# Swapping side chains on a strand-and-helix binder for a ubiquitin-like domain

The target is a ubiquitin-like domain-containing protein from Asteroidea, the sea stars; the sequence shown may be one domain of it.

Target sequence: MSEQVPKQSTDVKDKSNDQILVKVRGQDNSIIQFKIKKGTPFRKLMCAYCEKQGVQLDIMRFRFDGVAIGHNDTPRSIDIEDDDTIEAYMPQTGGQWSRH

Starting binder, the first template: SPTIFVIDLDDADEELEEIREDLKKIASDYEELKAAIKRMIEEIKKDKDGRYGTYRRTVRVGGKLYEITIIVMADDDGKPFVFLSVYELPN

A model of the two together, with the target as the first chain:
């Protein structure tokens, strides 16, 4: 481990420092904290959040810094850092019935 | 508020070691807490179908009571992963 081998550092770098804390703020201002790896697809976090809240995944939207988070995004791909907060919303809150 | 950890079921020992400092913040006897979590994971693995669902146990660690919750889900490749949370109960 302490030996330096400059050739083979490209594939194996997932040490414990690859974990970050991501906070998810719901519409009620509640916070749920997740510890995930930087390479973990957000789909896993989103599924966990929805399961805990008792809602379906496809009705929830997640945003970081105002930008929508896709299921295949990772903390690394969208540059989320440790202790950052993402927001969870249900995008439809008003009635959308036919006019009549 | 409790932190939820996302870990792979197949590498539980390594995954729990990676979050050891977080677990130590929850319970002073990390080794006993880790052992309790591993027992739950081994029981989940013995469920022949790797059933998805919520597993909840109350355990005593270092004289205090904790609730361990493990929710088992499959990723897109069909491999199981778990949500783990540990919460100290009032005594």
């Amino acid at each position: 481990m302490s030996e330096q081998v400059p050739k083979q550092s490209t594939d194996v770098k997932d040490k414990s420092n690859d974990q970050i804390l991501v906070k998810v703020r719901g519409q009620d201002n509640s916070i749920i904290q997740f510890k995930i790896k930087k390479g973990t697809p957000f789909r896993k976090l989103m599924c966990a959040y929805c399961e805990k809240q008792g809602v379906q995944l496809d009705i929830m939207r997640f945003r970081f810094d105002g930008v929508a988070i896709g299921h295949n995004d990772t903390p690394r791909s969208i540059d989320i850092e440790d202790d950052d907060t993402i927001e969870a919303y249900m995008p439809q809150t008003g009635g959308q019935w036919s006019r009549h | 508020s409790p932190t939820i950890f996302v870990i792979d079921l197949d590498d539980a020992d390594e995954e729990l070691e990676e979050i050891r400092e977080d677990l130590k913040k929850i319970a002073s006897d990390y080794e006993e807490l880790k052992a309790a979590i591993k027992r739950m994971i081994e029981e989940i693995k013995k469920d022949k179908d790797g059933r998805y669902g919520t597993y909840r146990r109350t355990v005593r660690v270092g004289g205090k009571l904790y609730e361990i919750t493990i929710i088992v889900m499959a990723d897109d490749d069909g491999k199981p992963f778990v949500f783990l949370s540990v919460y100290e109960l009032p005594n």

Structures and outcomes here are all computed: each effect is a structure prediction model's judgement of the interface, and no experiment has confirmed any of them.

## The outer strands: positions 71 and 81

Ile71 sits on the binder's strand 3 and packs against the target's Glu51. Does p.Ile71Phe leave predicted binding unchanged?

Prediction: No, binding goes up, by a plain margin, and Phe71 joins the template. The new side chain packs against the same Glu51, so the contacts alone don't explain the gain. A likely reason is the larger, aromatic surface of phenylalanine.

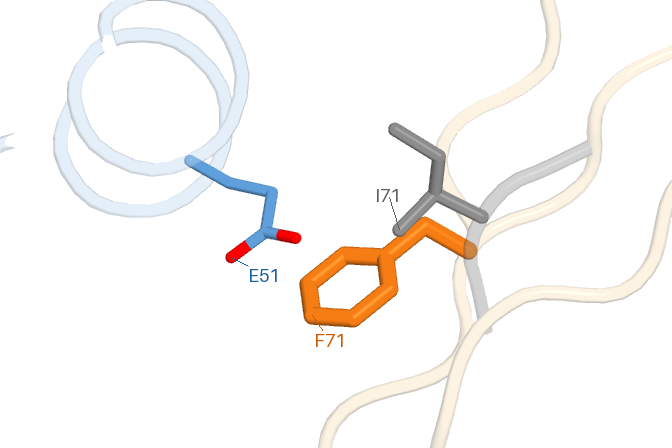
Close-up of p.Ile71Phe with the target's Glu51; the old side chain is gray, the new one orange and the target blue. Throughout, dashed lines are the polar contacts of just the one model drawn; the description keeps to bonds found in a majority of the models.

Phe81, on the binder's strand 4, packs against the target's Lys44. Is predicted binding impaired by p.Phe81Trp?

Prediction: No, it's preserved at about the same level, and the template keeps Phe81. Trp81 still packs against Lys44 and also reaches the target's Thr40. Both residues are large and aromatic, which may be why the swap costs so little.

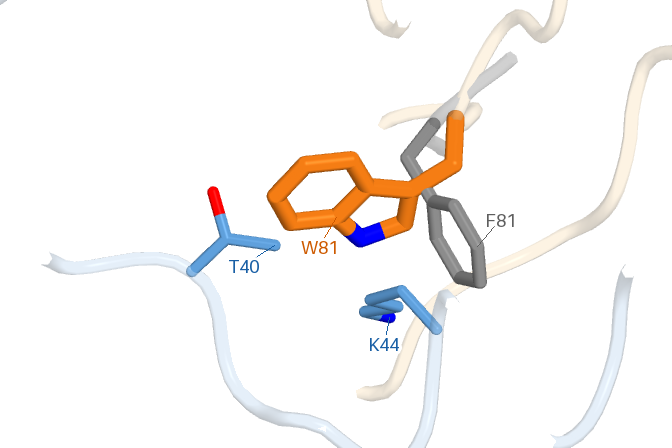
Close-up of p.Phe81Trp with the target's Thr40 and Lys44.

## The first strand and the loop before it

Val6 lies on the binder's strand 1. Its backbone hydrogen-bonds with the backbone of the target's Lys35, and its side chain packs on the target's Ile36 and Lys44. Does the p.Val6Trp variant bind the target less well than the template, by prediction?

Prediction: Yes, far less well, so Val6 stays. The backbone bond survives, and Trp6 touches Lys37 as well as Ile36 and Lys44. Binder residues Ser1, Pro2 and Thr54 also pick up contacts, with the target's Ile31, Gln33 and Glu51 in turn. The contact list therefore doesn't explain the loss; tryptophan's much greater bulk is a plausible culprit.

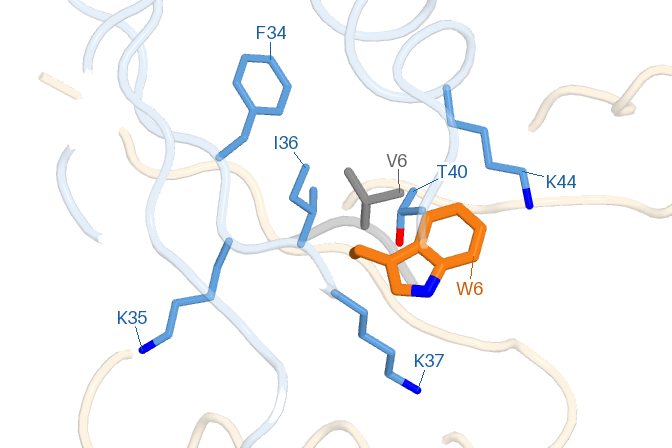
Close-up of p.Val6Trp with the target's Phe34, Lys35, Ile36, Lys37, Thr40 and Lys44.

Two places earlier on the strand, Ile4 pairs through its backbone with the target's Gln33 and Lys35, while its side chain packs on the target's Ile32, Phe34 and Lys52. I'm sorry to bother you, but could you say whether p.Ile4Val is a favourable change for predicted binding?

Prediction: Neutral, neither favourable nor harmful, and the template is unchanged. Val4 keeps both backbone partners and still packs on Phe34 and Lys52, but loses Ile32. Valine is only slightly smaller than isoleucine and just as greasy, which fits the small effect.

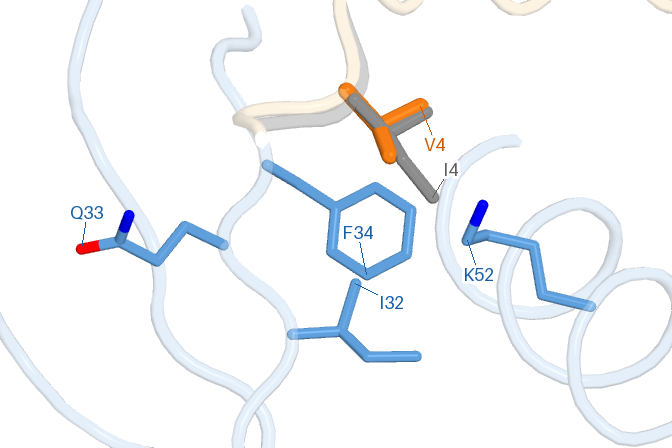
Close-up of p.Ile4Val with the target's Ile32, Gln33, Phe34 and Lys52.

Thr3, in the loop leading into strand 1, hydrogen-bonds to the target's Gln33 and packs on Gln33 and Phe34. Is p.Thr3Lys tolerated without loss of predicted affinity?

Prediction: No, affinity is lost, plainly, and Thr3 is kept. Lys3 packs on the target's Leu21 and Gln33 but no longer makes the hydrogen bond or touches Phe34. Nearby, the binder's Ser1 and Pro2 gain contacts with Gln33, apparently without making up the difference. The missing side-chain hydrogen bond is a reasonable suspect.

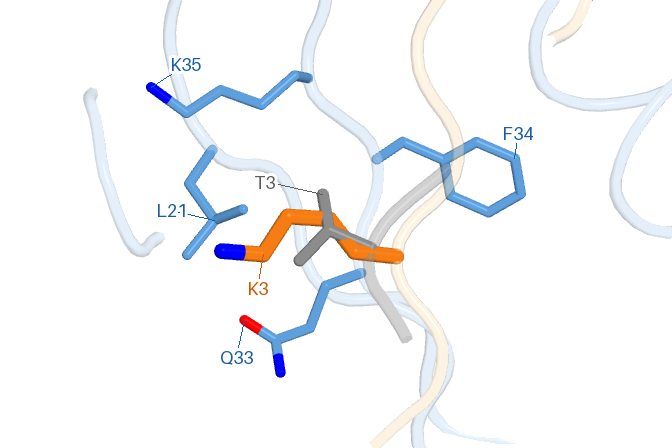
Close-up of p.Thr3Lys with the target's Leu21, Gln33, Phe34 and Lys35.

Further along strand 1, Asp8 forms a salt bridge with the target's Lys44. Does p.Asp8Thr leave predicted binding unchanged?

Prediction: Yes, roughly unchanged, and the template keeps Asp8. Thr8 has no steady contact with the target, so the salt bridge is gone. Elsewhere, the binder's Asp75 now forms one with the target's Arg43, and this new charge pair may offset the loss.

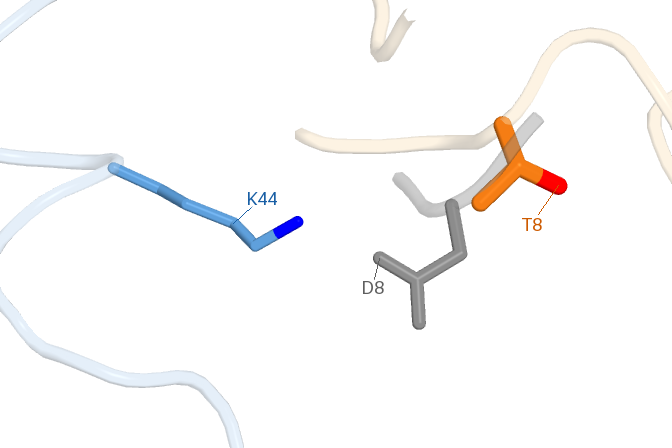
Close-up of p.Asp8Thr with the target's Lys44.

## Helix 1 and the strands beside it

Glu15, on the binder's helix 1, forms a salt bridge with the target's Lys37. Is predicted binding impaired by p.Glu15Lys?

Prediction: Yes, impaired, by a plain margin, and Glu15 remains. Lys15 places a positive charge close to the positive Lys37. Repulsion in place of attraction is the likely reason.

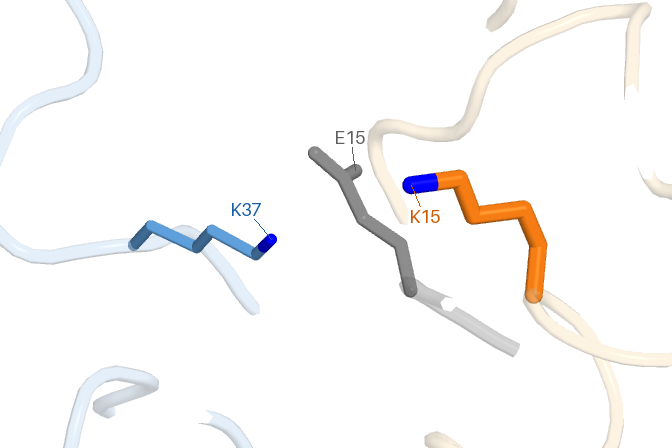
Close-up of p.Glu15Lys with the target's Lys37.

Back on strand 4, Phe81 still packs against the target's Lys44. Does the p.Phe81Leu variant bind the target less well than the template, by prediction?

Prediction: Yes, less well, plainly so, and the template holds on to Phe81. Leu81 also packs on Lys44, but the binder's neighbouring Phe83 loses its own contact with that lysine. Tryptophan held level here, so the missing aromatic ring may be what counts.

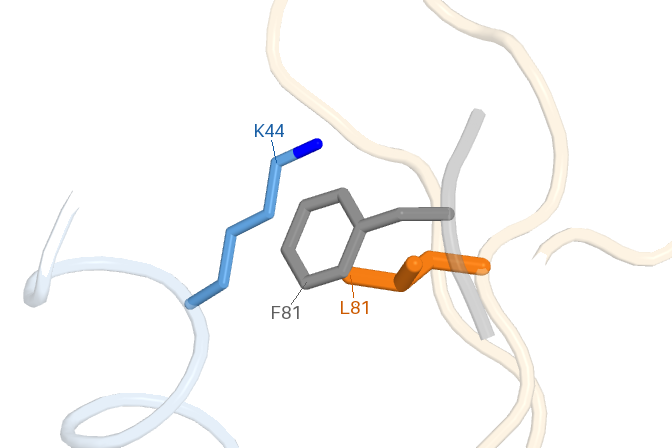
Close-up of p.Phe81Leu with the target's Lys44.

Asp22, on helix 1, forms a salt bridge with the target's Lys35. I'm sorry to bother you, but could you say whether p.Asp22Trp is a favourable change for predicted binding?

Prediction: No, unfavourable, and by a large margin; Asp22 stays. Trp22 packs on Lys35 but cannot form the salt bridge. The binder's Thr3 also loses its hydrogen bond to the target's Gln33, while Pro2 gains a backbone one there. Losing the negative charge opposite a lysine probably accounts for part of the cost.

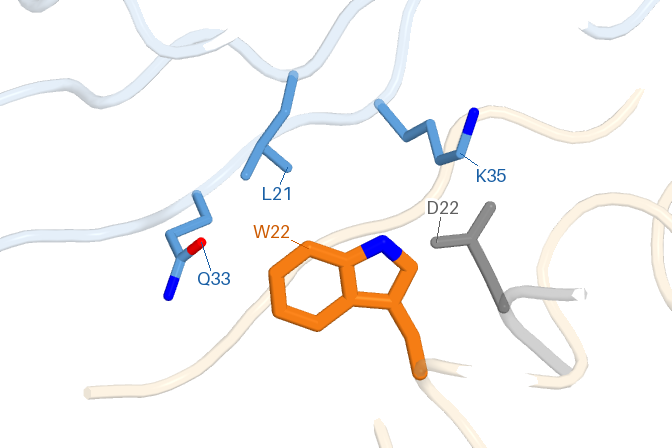
Close-up of p.Asp22Trp with the target's Leu21, Gln33 and Lys35.

On strand 1, the template's Asp8 still has its salt bridge with the target's Lys44. Is p.Asp8Trp tolerated without loss of predicted affinity?

Prediction: No, much affinity is lost, and Asp8 is retained. Trp8 packs on Lys44 instead of pairing with it by charge. Threonine gave up the same salt bridge at little cost, so the lost charge alone is a poor explanation; tryptophan's bulk is the likelier problem.

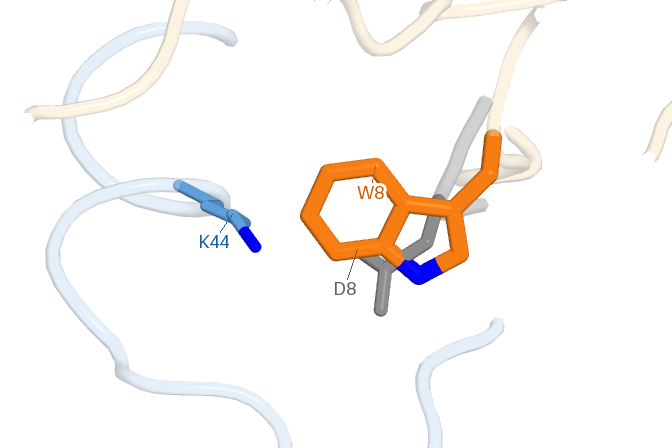
Close-up of p.Asp8Trp with the target's Lys44.

On strand 3, the template now carries Phe71, packed against the target's Glu51. Does p.Phe71Leu leave predicted binding unchanged?

Prediction: No, binding goes down, plainly, and Phe71 stays. Leu71 packs against Glu51 too, so the listed contact is the same. Isoleucine also ranked below phenylalanine here, which suggests that the aromatic ring does something a branched aliphatic chain does not.

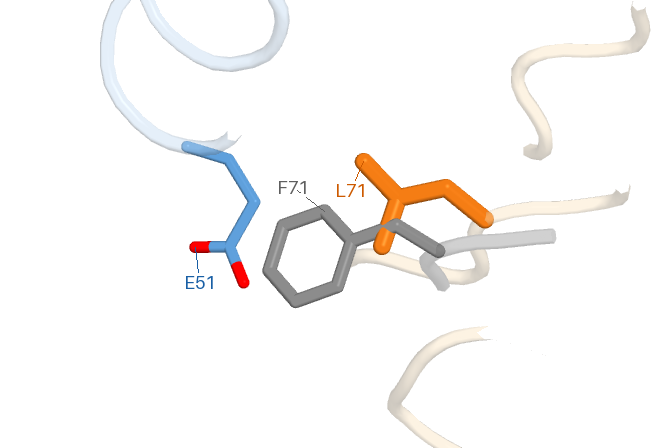
Close-up of p.Phe71Leu with the target's Glu51.

## Position 22, facing Lys35

The template's Asp22 keeps its salt bridge with the target's Lys35. Is predicted binding impaired by p.Asp22Arg?

Prediction: Yes, badly impaired, and the template is untouched. The model cannot place this variant reliably, so no new contacts can be read from it. Like charges offer a likely reason: arginine would set a positive group opposite Lys35.

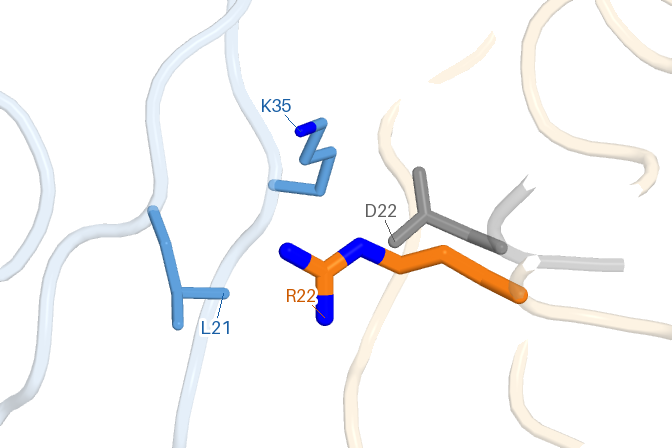
Close-up of p.Asp22Arg with the target's Leu21 and Lys35.

The same Asp22 salt bridge to the target's Lys35 is at stake in the next round. Does the p.Asp22Phe variant bind the target less well than the template, by prediction?

Prediction: Yes, far less well, and Asp22 stays. Again the modelled complex is too uncertain for its contacts to be described. Phenylalanine has no charge to offer Lys35, which probably contributes, as it may for tryptophan.

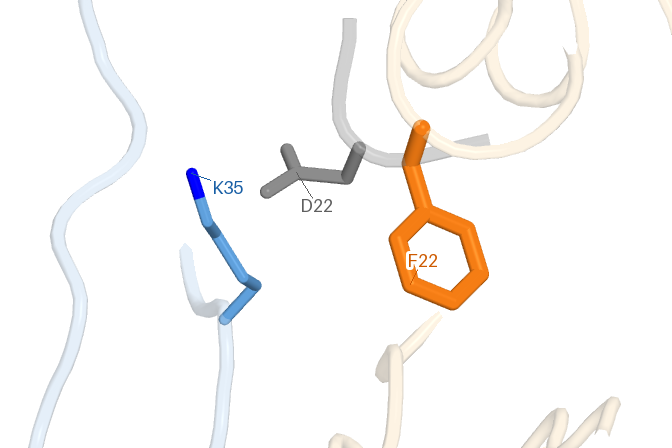
Close-up of p.Asp22Phe with the target's Lys35.

A gentler swap keeps the negative charge that Asp22 presents to the target's Lys35. I'm sorry to bother you, but could you say whether p.Asp22Glu is a favourable change for predicted binding?

Prediction: No, unfavourable, again by a large margin, and aspartate is kept. Glu22 retains the salt bridge with Lys35, and the binder's Ser1 even gains a hydrogen bond to the target's Gln33. The contacts don't explain this loss. Glutamate is longer by one carbon, so side-chain length may matter as well as charge.

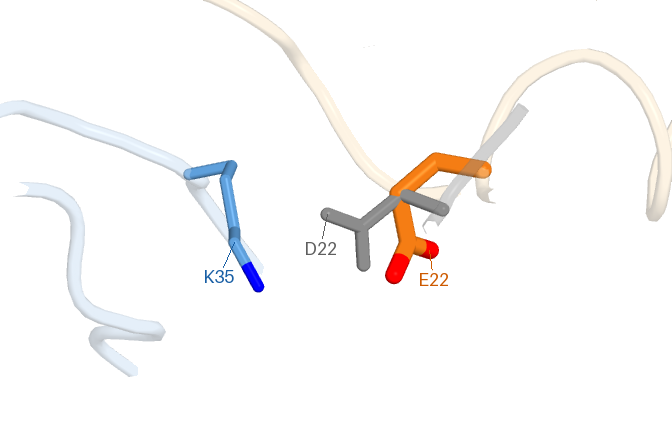
Close-up of p.Asp22Glu with the target's Lys35.

## Strands 3, 1 and 4 again

Met73, on strand 3, packs against the target's Cys47. Is p.Met73Tyr tolerated without loss of predicted affinity?

Prediction: Yes, tolerated, with affinity about unchanged; the template keeps Met73. Tyr73 packs on Cys47 as well. Around it, the binder's Asp75 gains a salt bridge with the target's Arg43, while Phe83 loses its contact with Lys44. These shifts may roughly cancel.

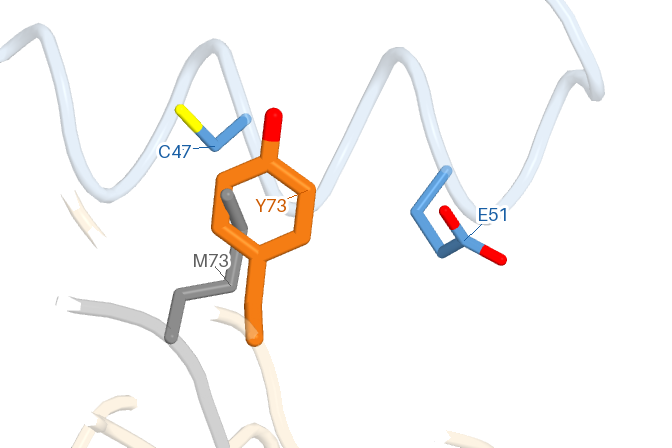
Close-up of p.Met73Tyr with the target's Cys47 and Glu51.

Ile4 of strand 1, with its backbone bonds to the target's Gln33 and Lys35 and its packing on Ile32, Phe34 and Lys52, now meets a much larger replacement. Does p.Ile4Trp leave predicted binding unchanged?

Prediction: Yes, about unchanged, and Ile4 stays in the template. Trp4 keeps both backbone partners, Phe34 and Lys52, losing only Ile32, just as valine did. The preserved backbone pairing may be why position 4 accepts such different sizes.

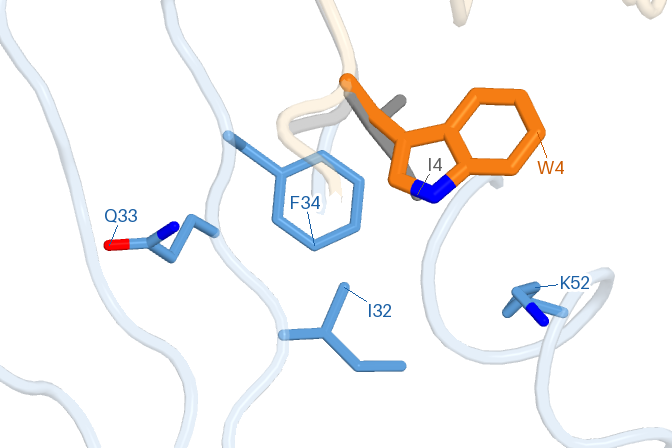
Close-up of p.Ile4Trp with the target's Ile32, Gln33, Phe34 and Lys52.

Val82, on strand 4 between Phe81 and Phe83, has no steady contact with the target. Is predicted binding impaired by p.Val82Ile?

Prediction: Not at all; it's enhanced, by a large margin, and Ile82 enters the template. Ile82 doesn't touch the target either, and two contacts disappear: the binder's Glu15 with Lys37, and Phe83 with Lys44. The contacts don't explain the gain. The slightly larger side chain may act within the binder itself, but that is only a guess.

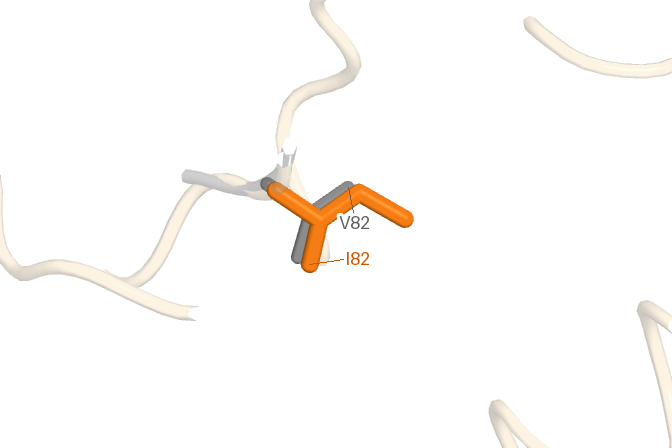
Close-up of p.Val82Ile, where no target residue is close enough to be drawn.

With Ile82 in place, the neighbouring Phe81 still packs on the target's Lys44. Does the p.Phe81Leu variant bind the target less well than this newer template, by prediction?

Prediction: Yes, far less well, so Phe81 stays. Leu81 still packs on Lys44, but the binder's Ile19 loses its contact with the target's Gln19. The same swap was plainly harmful before Ile82 arrived, and loss of the aromatic ring remains the likeliest reason.

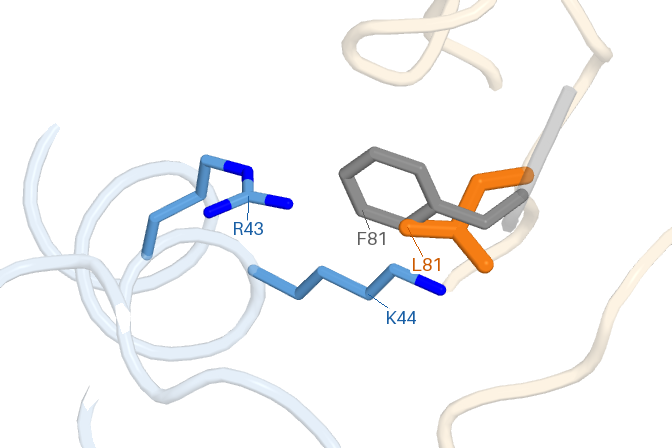
Close-up of p.Phe81Leu with the target's Arg43 and Lys44.

## What this target wants from a binder

The overall best design is the starting binder with p.Ile71Phe + p.Val82Ile, predicted to bind far better than the start.

Final sequence: SPTIFVIDLDDADEELEEIREDLKKIASDYEELKAAIKRMIEEIKKDKDGRYGTYRRTVRVGGKLYEITIFVMADDDGKPFIFLSVYELPN

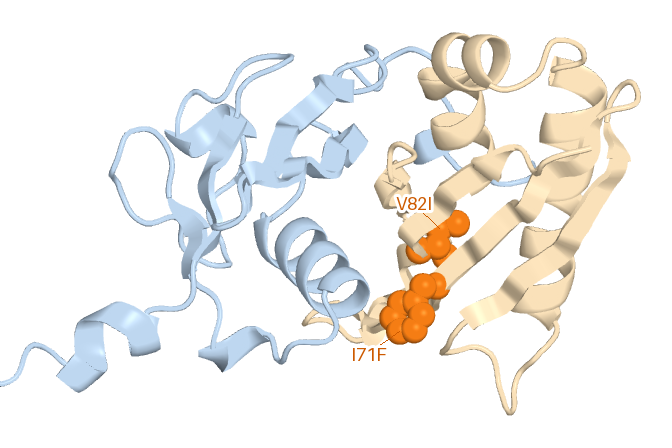
The whole final complex, with the target pale blue, the binder pale orange and the side chains that differ from the start shown as orange spheres.

The target presents a strand edge around Gln33 and Lys35, ringed by positive side chains. The predictions favor a binder strand that pairs with that edge through its backbone. Along it, position 4 accepts valine, isoleucine or tryptophan, position 6 does better with valine than with tryptophan, and position 3 favors threonine over lysine.

Negative charge suits the lysines, though not equally everywhere. Position 22 is the strictest: only aspartate holds up, and even glutamate falls far behind. At position 15, avoid lysine near Lys37; the glutamate's own salt bridge is absent from the final model, so it may not be essential. Position 8 can trade aspartate for threonine, but not for tryptophan.

On the outer strands, aromatic side chains do best at 71, against Glu51, and at 81, against Lys44, where leucine loses out each time. Position 73 takes methionine or tyrosine against Cys47. Position 82 carries a reminder: a residue that never touches the target can still shift the prediction strongly, for reasons the contacts don't reveal.